# Editing a minibinder against a HEPN domain protein

The target, a HEPN domain protein: MMAVKPDLEEFEESYRSARMYHHRAQQFLSGGQHFSVVFNVASVALENYLIALCYLHGVDPGNHNYTCLMDAVETVIEVPLELNQEIRSLDFIFGICSLENYYHGTPELSDSTRVLSMCDQIQKLIDPTKRG

The starting minibinder, 93 residues long: GVSDKVIEKLILKKNEDYKLLAEAMSPDEEEKERDQKAFVQLIERHARNLVQNDNKKEIKKFKKEAKEIAERVVSKEDSEFKRLFKEALKIFD

The binder lays its first two helices across a largely helical site. The target offers aromatic and aliphatic side chains (Y21, F28, V44), polar and charged ones (R24, N40, S43, E47), and a loop stretch from G95 to T106. All structures and binding effects here are computed rather than measured.

Every edit is to the binder, and each variant is compared with the current lead, initially the starting design.

## L10E

The predicted consequence of L10E is poorer binding. On helix 1, leucine rests against the target's G95 and Y103, whereas glutamate touches L99 instead. A charge probably suits this hydrophobic patch less well.

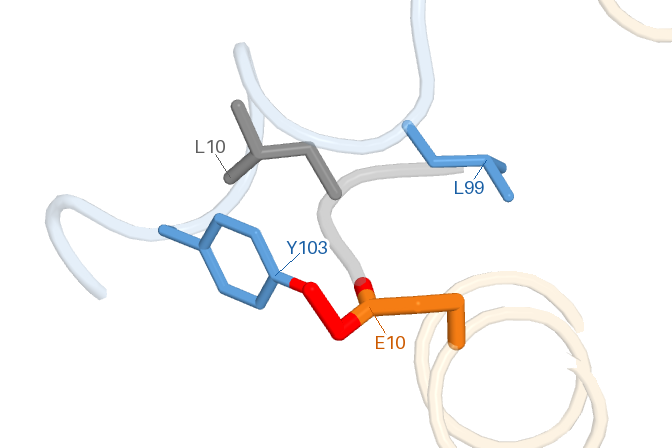
L10E near target L99 and Y103, with the old binder laid onto the new pose (old side chain gray, new orange, target blue). In every panel, a dashed line is a polar contact in that particular model; the description keeps to bonds found in a majority of the models.

## G1E, S26D, E31N and R45I

Here's the takeaway for G1E, S26D, E31N and R45I: predicted binding deteriorates sharply, and no reliable pose emerges. The first three positions had little or no target contact. R45, on helix 2, hydrogen-bonded to the target's S43 and Y66 and formed a salt bridge with E47. Isoleucine can do neither, making it the likeliest suspect of the four.

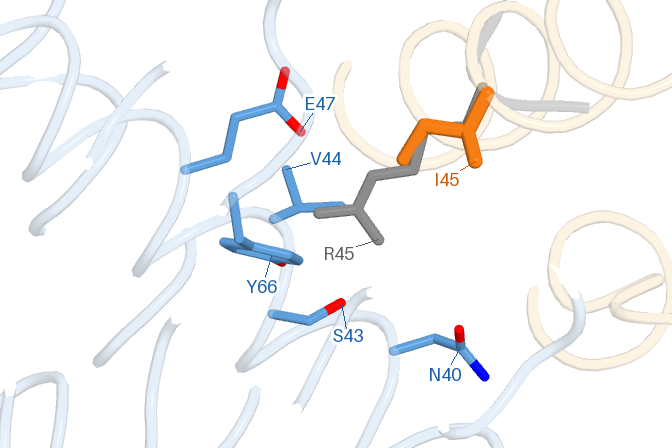
R45I laid onto the earlier pose, near target S43, E47 and Y66.

## Q41K

Bottom line on Q41K: weaker predicted binding. Lysine keeps this helix 2 position against the target's V44 and adds Y21, while the binder's L10 and K14 gain loop contacts. Those gains don't explain the decline.

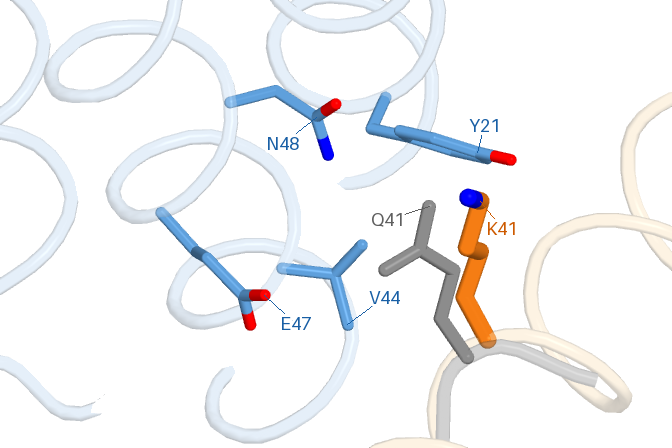
Q41K among target Y21, V44, E47 and N48.

## R34Q

On this prediction, R34Q would make binding stronger. The helix 2 arginine touched the target's M20 and hydrogen-bonded to Q27, but also crowded the positively charged R24. Glutamine keeps only M20. The binder's E31 and D35 now settle against target R24, and its L21 reaches target V41. Relieving charge repulsion seems worth more than the lost hydrogen bond. This variant becomes the current lead.

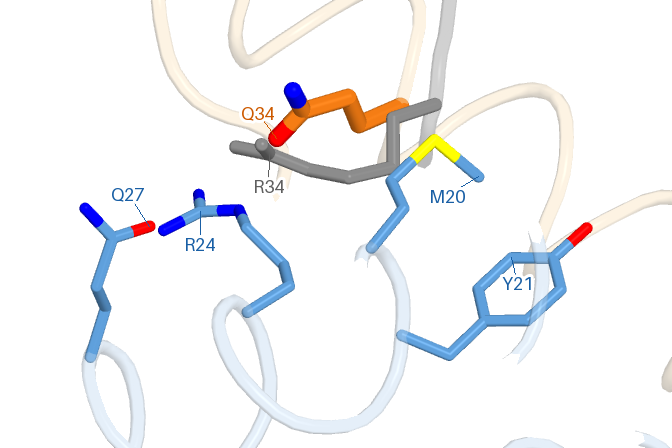
R34Q beside target M20, R24 and Q27.

## D17Y, A24F, Q41I and R45V

With D17Y, A24F, Q41I and R45V, modelled binding worsens greatly and the pose is uncertain. Valine cannot supply R45's polar bonds, and isoleucine replaces a glutamine lying against target Y21 and V44. On helix 1, large rings replace both the aspartate bonded to target N40 and the alanine beside Q33 and V37. Lost bonds and crowding could each contribute.

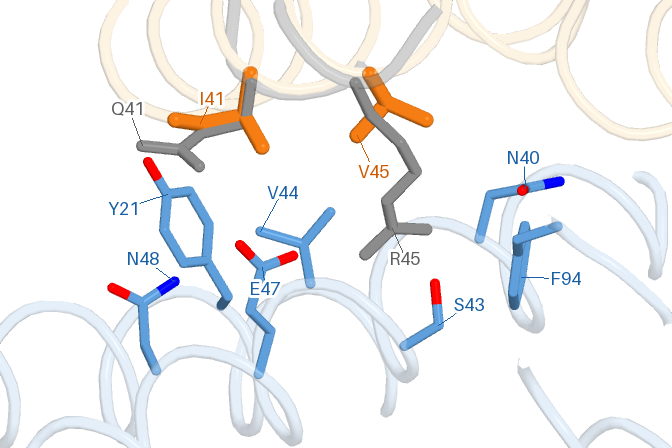
R45V and Q41I laid onto the earlier pose, near target Y21, S43, V44 and E47.

## K14R, L21M, A24T and L42E

The takeaway for K14R, L21M, A24T and L42E is far weaker predicted binding, without a dependable pose. K14 had bonded to the backbone of target F94, while L21 and A24 lay against the patch around target F28 and V37. L42E puts a charge where leucine covered target N40, which may be costly, but the four effects can't be separated.

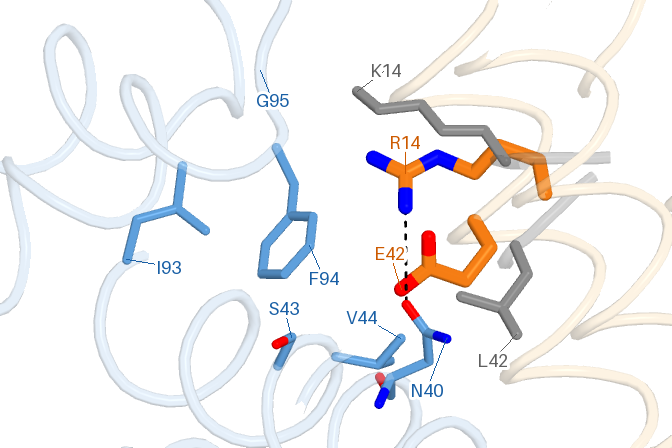
K14R and L42E near target N40, V44 and F94.

## I11N, S26Q, N49D and N53P

For I11N, S26Q, N49D and N53P, the bottom line is much poorer predicted binding and no convincing pose. S26 only grazed target R24, N49 brushed G95 and I96, and the other two had no lasting contact. Lost contacts explain little, though proline may disrupt helix 2.

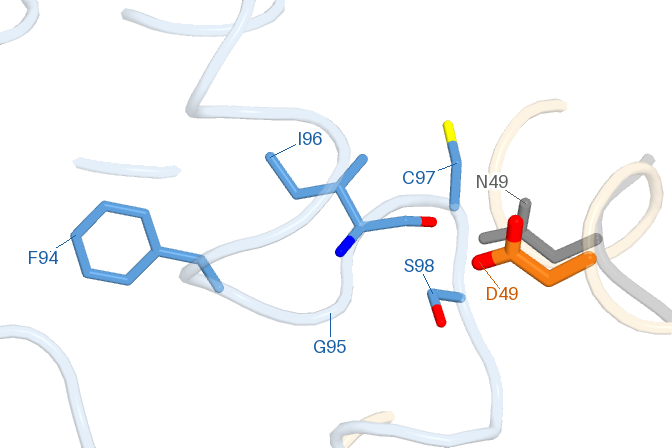
N49D beside target F94, G95 and I96.

## K13L, L20A, A24G and D35N

On this prediction, K13L, L20A, A24G and D35N would make binding far weaker, leaving the pose unresolved. K13 hardly reached the target, but L20 touched its H34, A24 its Q33 and V37, and D35 formed a salt bridge with its R24. Trimming two side chains while neutralizing a third plausibly removes several supports at once.

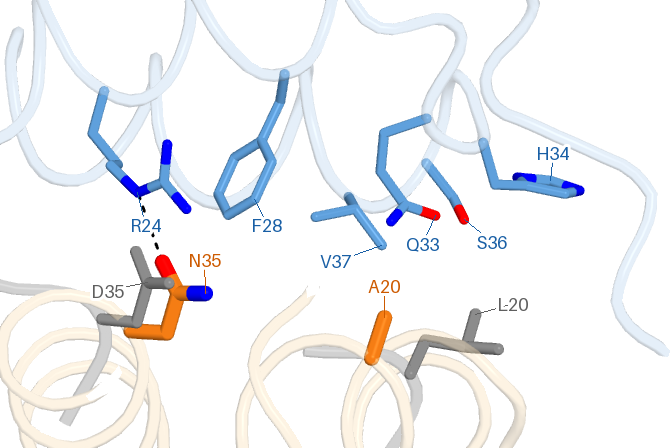
D35N and L20A near target R24, F28 and H34.

## L10F

L10F is expected to weaken binding. The ring retains leucine's contact with target L99 and adds Y102. The binder's Q41 and R45 also gain contacts, but its L21 loses target V41. Extra bulk may disturb the fit farther along the helix.

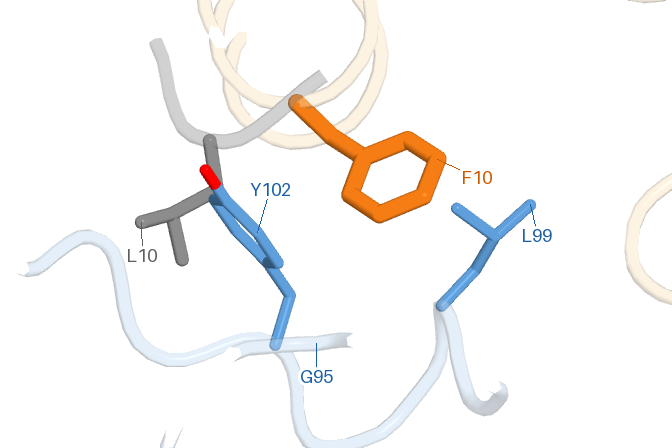
L10F beside target G95, L99 and Y102.

## K67L

Here's the takeaway for K67L: computed binding deteriorates badly. Neither side chain at this helix 3 position holds a target contact, yet the binder's D17 packs less against target N40 and its E31 loses R24. The effect looks indirect, and the contacts don't reveal its cause.

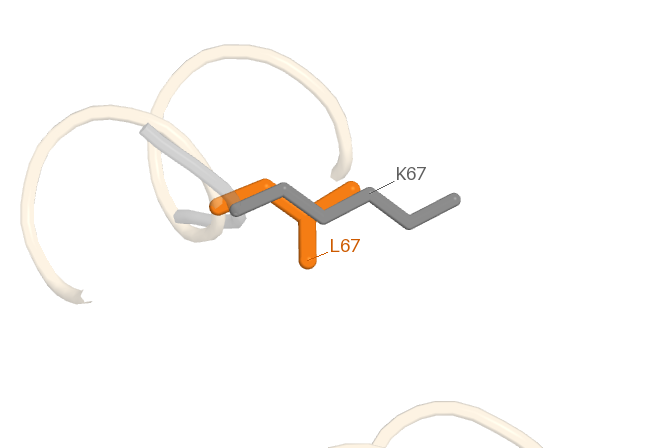
K67L, with no target residue close enough to draw.

## L21Q

Bottom line on L21Q: poorer predicted binding. Leucine nestles against target F28 and V41, which glutamine merely skims. The binder's Q41 gains hydrogen bonds to target Y21 and N48, but its D17 and D35 lose packing. This greasy patch appears to prefer a hydrophobic partner.

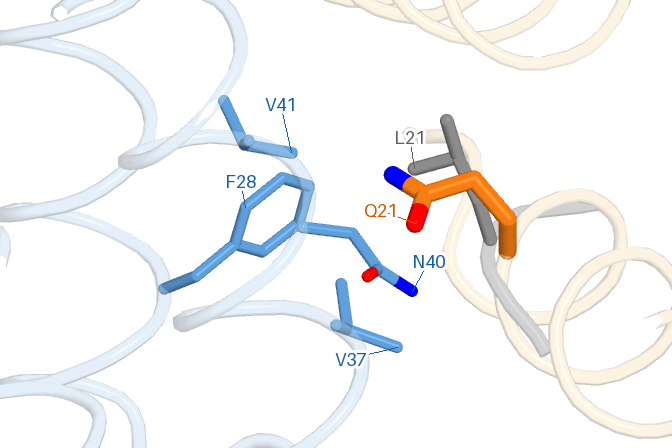
L21Q among target F28, V37, N40 and V41.

## V6E, I7M, D17R and R45M

On this prediction, V6E, I7M, D17R and R45M would weaken binding greatly. The pose shifts, position 6 loses target Y103, and position 7 remains out of contact. Arginine at 17 trades the bond to target N40 for contact with P107. Methionine at 45 lies against target V44, E47, Y66 and F94, but without arginine's polar bonds. Packing alone seems a poor substitute, though the edits are confounded.

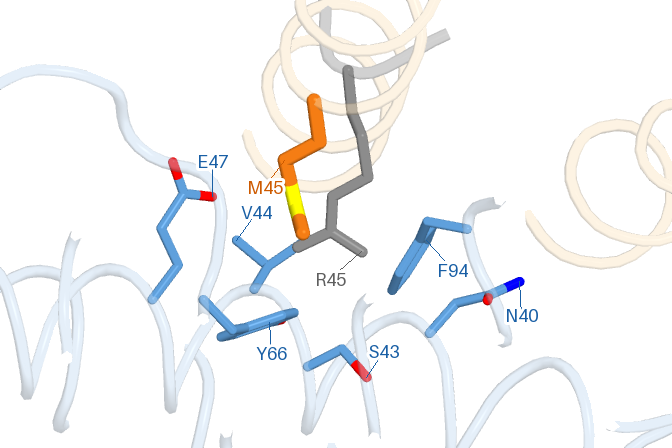
R45M among target V44, E47, Y66 and F94.

## L20V, E31I, Q41E and L42F

Together, L20V, E31I, Q41E and L42F worsen predicted binding severely, with no trustworthy pose. The original residues touched target H34, R24, Y21 and V44, and N40, respectively. Glutamate might repel the target's nearby E47, and phenylalanine might crowd N40, but neither idea is tested alone.

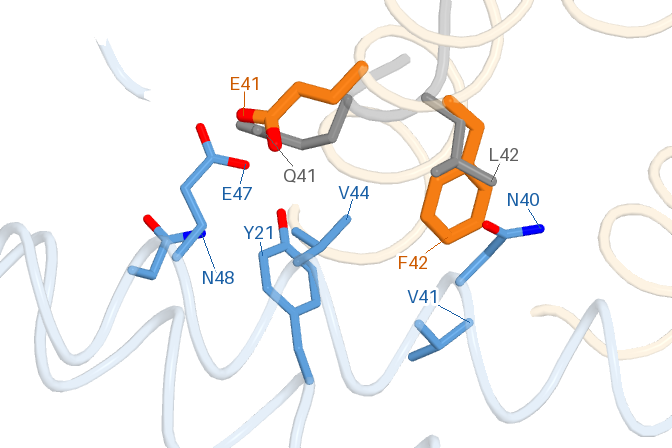
Q41E and L42F near target Y21, N40, V44 and E47.

## L10F, K14Q, D17E and E31L

The takeaway for L10F, K14Q, D17E and E31L: modelled binding declines. Phenylalanine again reaches target L99 and Y102, and leucine at 31 keeps R24. Glutamine loses the bond to target F94, and the longer glutamate loses the bond to N40. Since L10F fares worse by itself, the other edits needn't all be harmful.

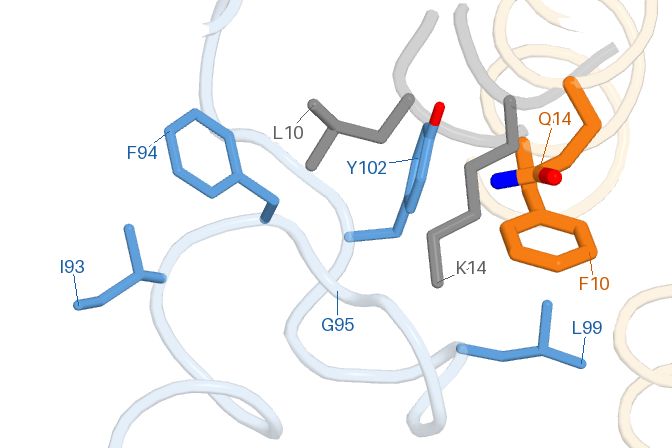
L10F and K14Q near target F94, L99 and Y102.

## E31G

Bottom line on E31G: far poorer predicted binding. Glutamate on helix 2 lay along target R24, which glycine scarcely reaches, and the binder's D35 loses its packing there too. Removing the side chain probably leaves R24 unsupported and may loosen the helix.

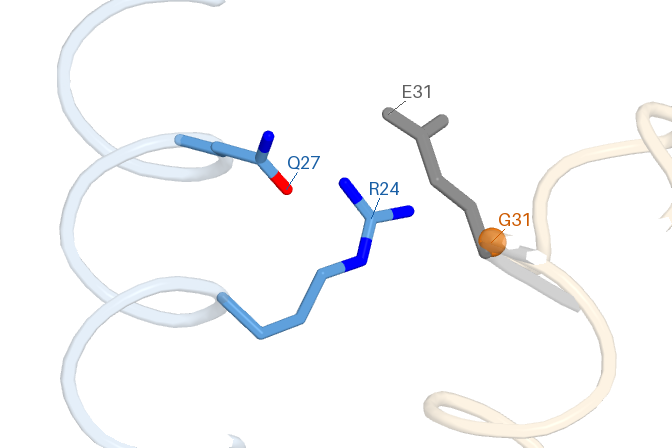
E31G beside target R24 and Q27.

## K14G, D17N, E31L and N53G

On this prediction, K14G, D17N, E31L and N53G would strengthen binding. Asparagine, about the size of aspartate, preserves the hydrogen bond to target N40. Leucine still lies along R24, suggesting that position 31 can do without a charge. Neither glycine holds a target contact, so K14's bond to F94 disappears, and some packing elsewhere goes too. The contacts don't explain the gain, and no single edit can take credit. All four enter the current lead.

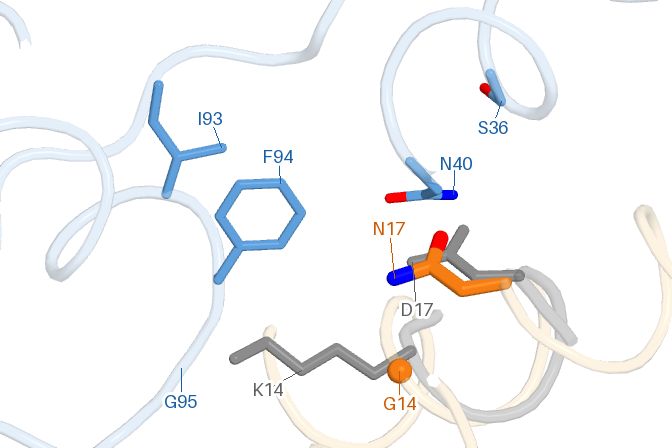
D17N and K14G near target S36, N40 and F94.

## R48V

R48V is predicted to worsen binding greatly. The helix 2 arginine formed a salt bridge with target E47, whereas valine meets N63 and N65 in a shifted pose. The binder also loses contacts with target R24, F28 and Q33, suggesting that the salt bridge helps position the whole interface.

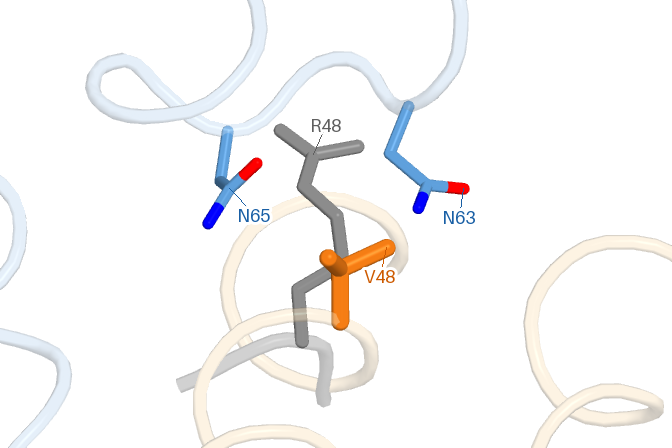
R48V near target N63 and N65, with the old binder laid onto the new pose.

## E71D

Here's the takeaway for E71D: predicted binding holds about steady. The edit shortens a helix 3 side chain, keeps its charge, and has no lasting target contact before or after. The current lead stays.

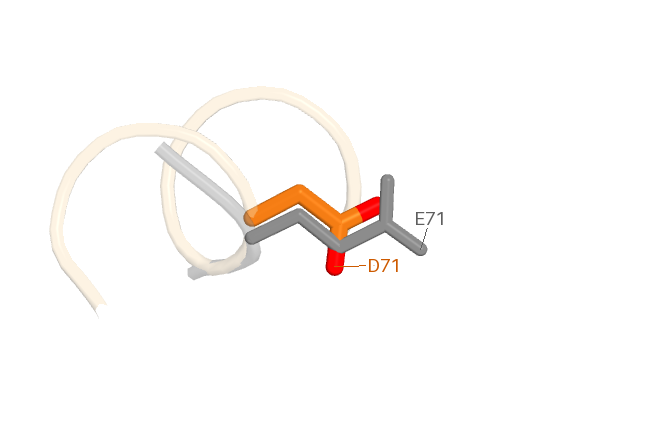
E71D, with no target residue close enough to draw.

## The final design

The best design carries K14G, D17N, E31L, R34Q and N53G. It has a confidently modelled interface and far better predicted binding than the start.

Its sequence: GVSDKVIEKLILKGNENYKLLAEAMSPDEELKEQDQKAFVQLIERHARNLVQGDNKKEIKKFKKEAKEIAERVVSKEDSEFKRLFKEALKIFD

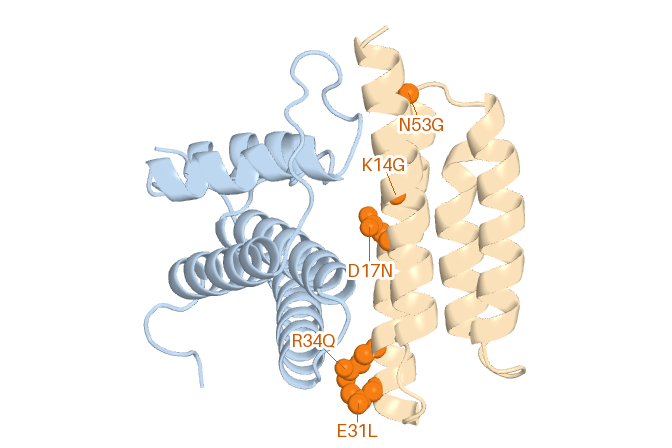
The final complex, with the target pale blue, the binder pale orange and side chains that differ from the start as orange spheres.

## What this target wants

On helix 1, the predictions favor leucine at 21 against target F28, and leucine at 10 against the loop around G95 and Y102, where neither glutamate nor phenylalanine does as well. Position 17 appears to suit a short polar side chain that bonds to target N40.

On helix 2, they favor arginines at 45 and 48 facing target E47, with R45 also bonding to S43 and Y66. The evidence is more direct for R48, since R45 only changes alongside other residues. Around target R24, they favor neutral glutamine at 34 and a side chain that can pack at 31, with D35 supplying a salt bridge. Binder L20, A24, Q41 and L42 fill out the interface, though only Q41 is edited alone.

The predictions argue against a positive charge beside target R24, glycine at 31, a polar residue at 21, lysine at 41, and hydrophobic replacements for the two arginines. K67L adds a caution: even an edit away from the interface can carry a large predicted cost.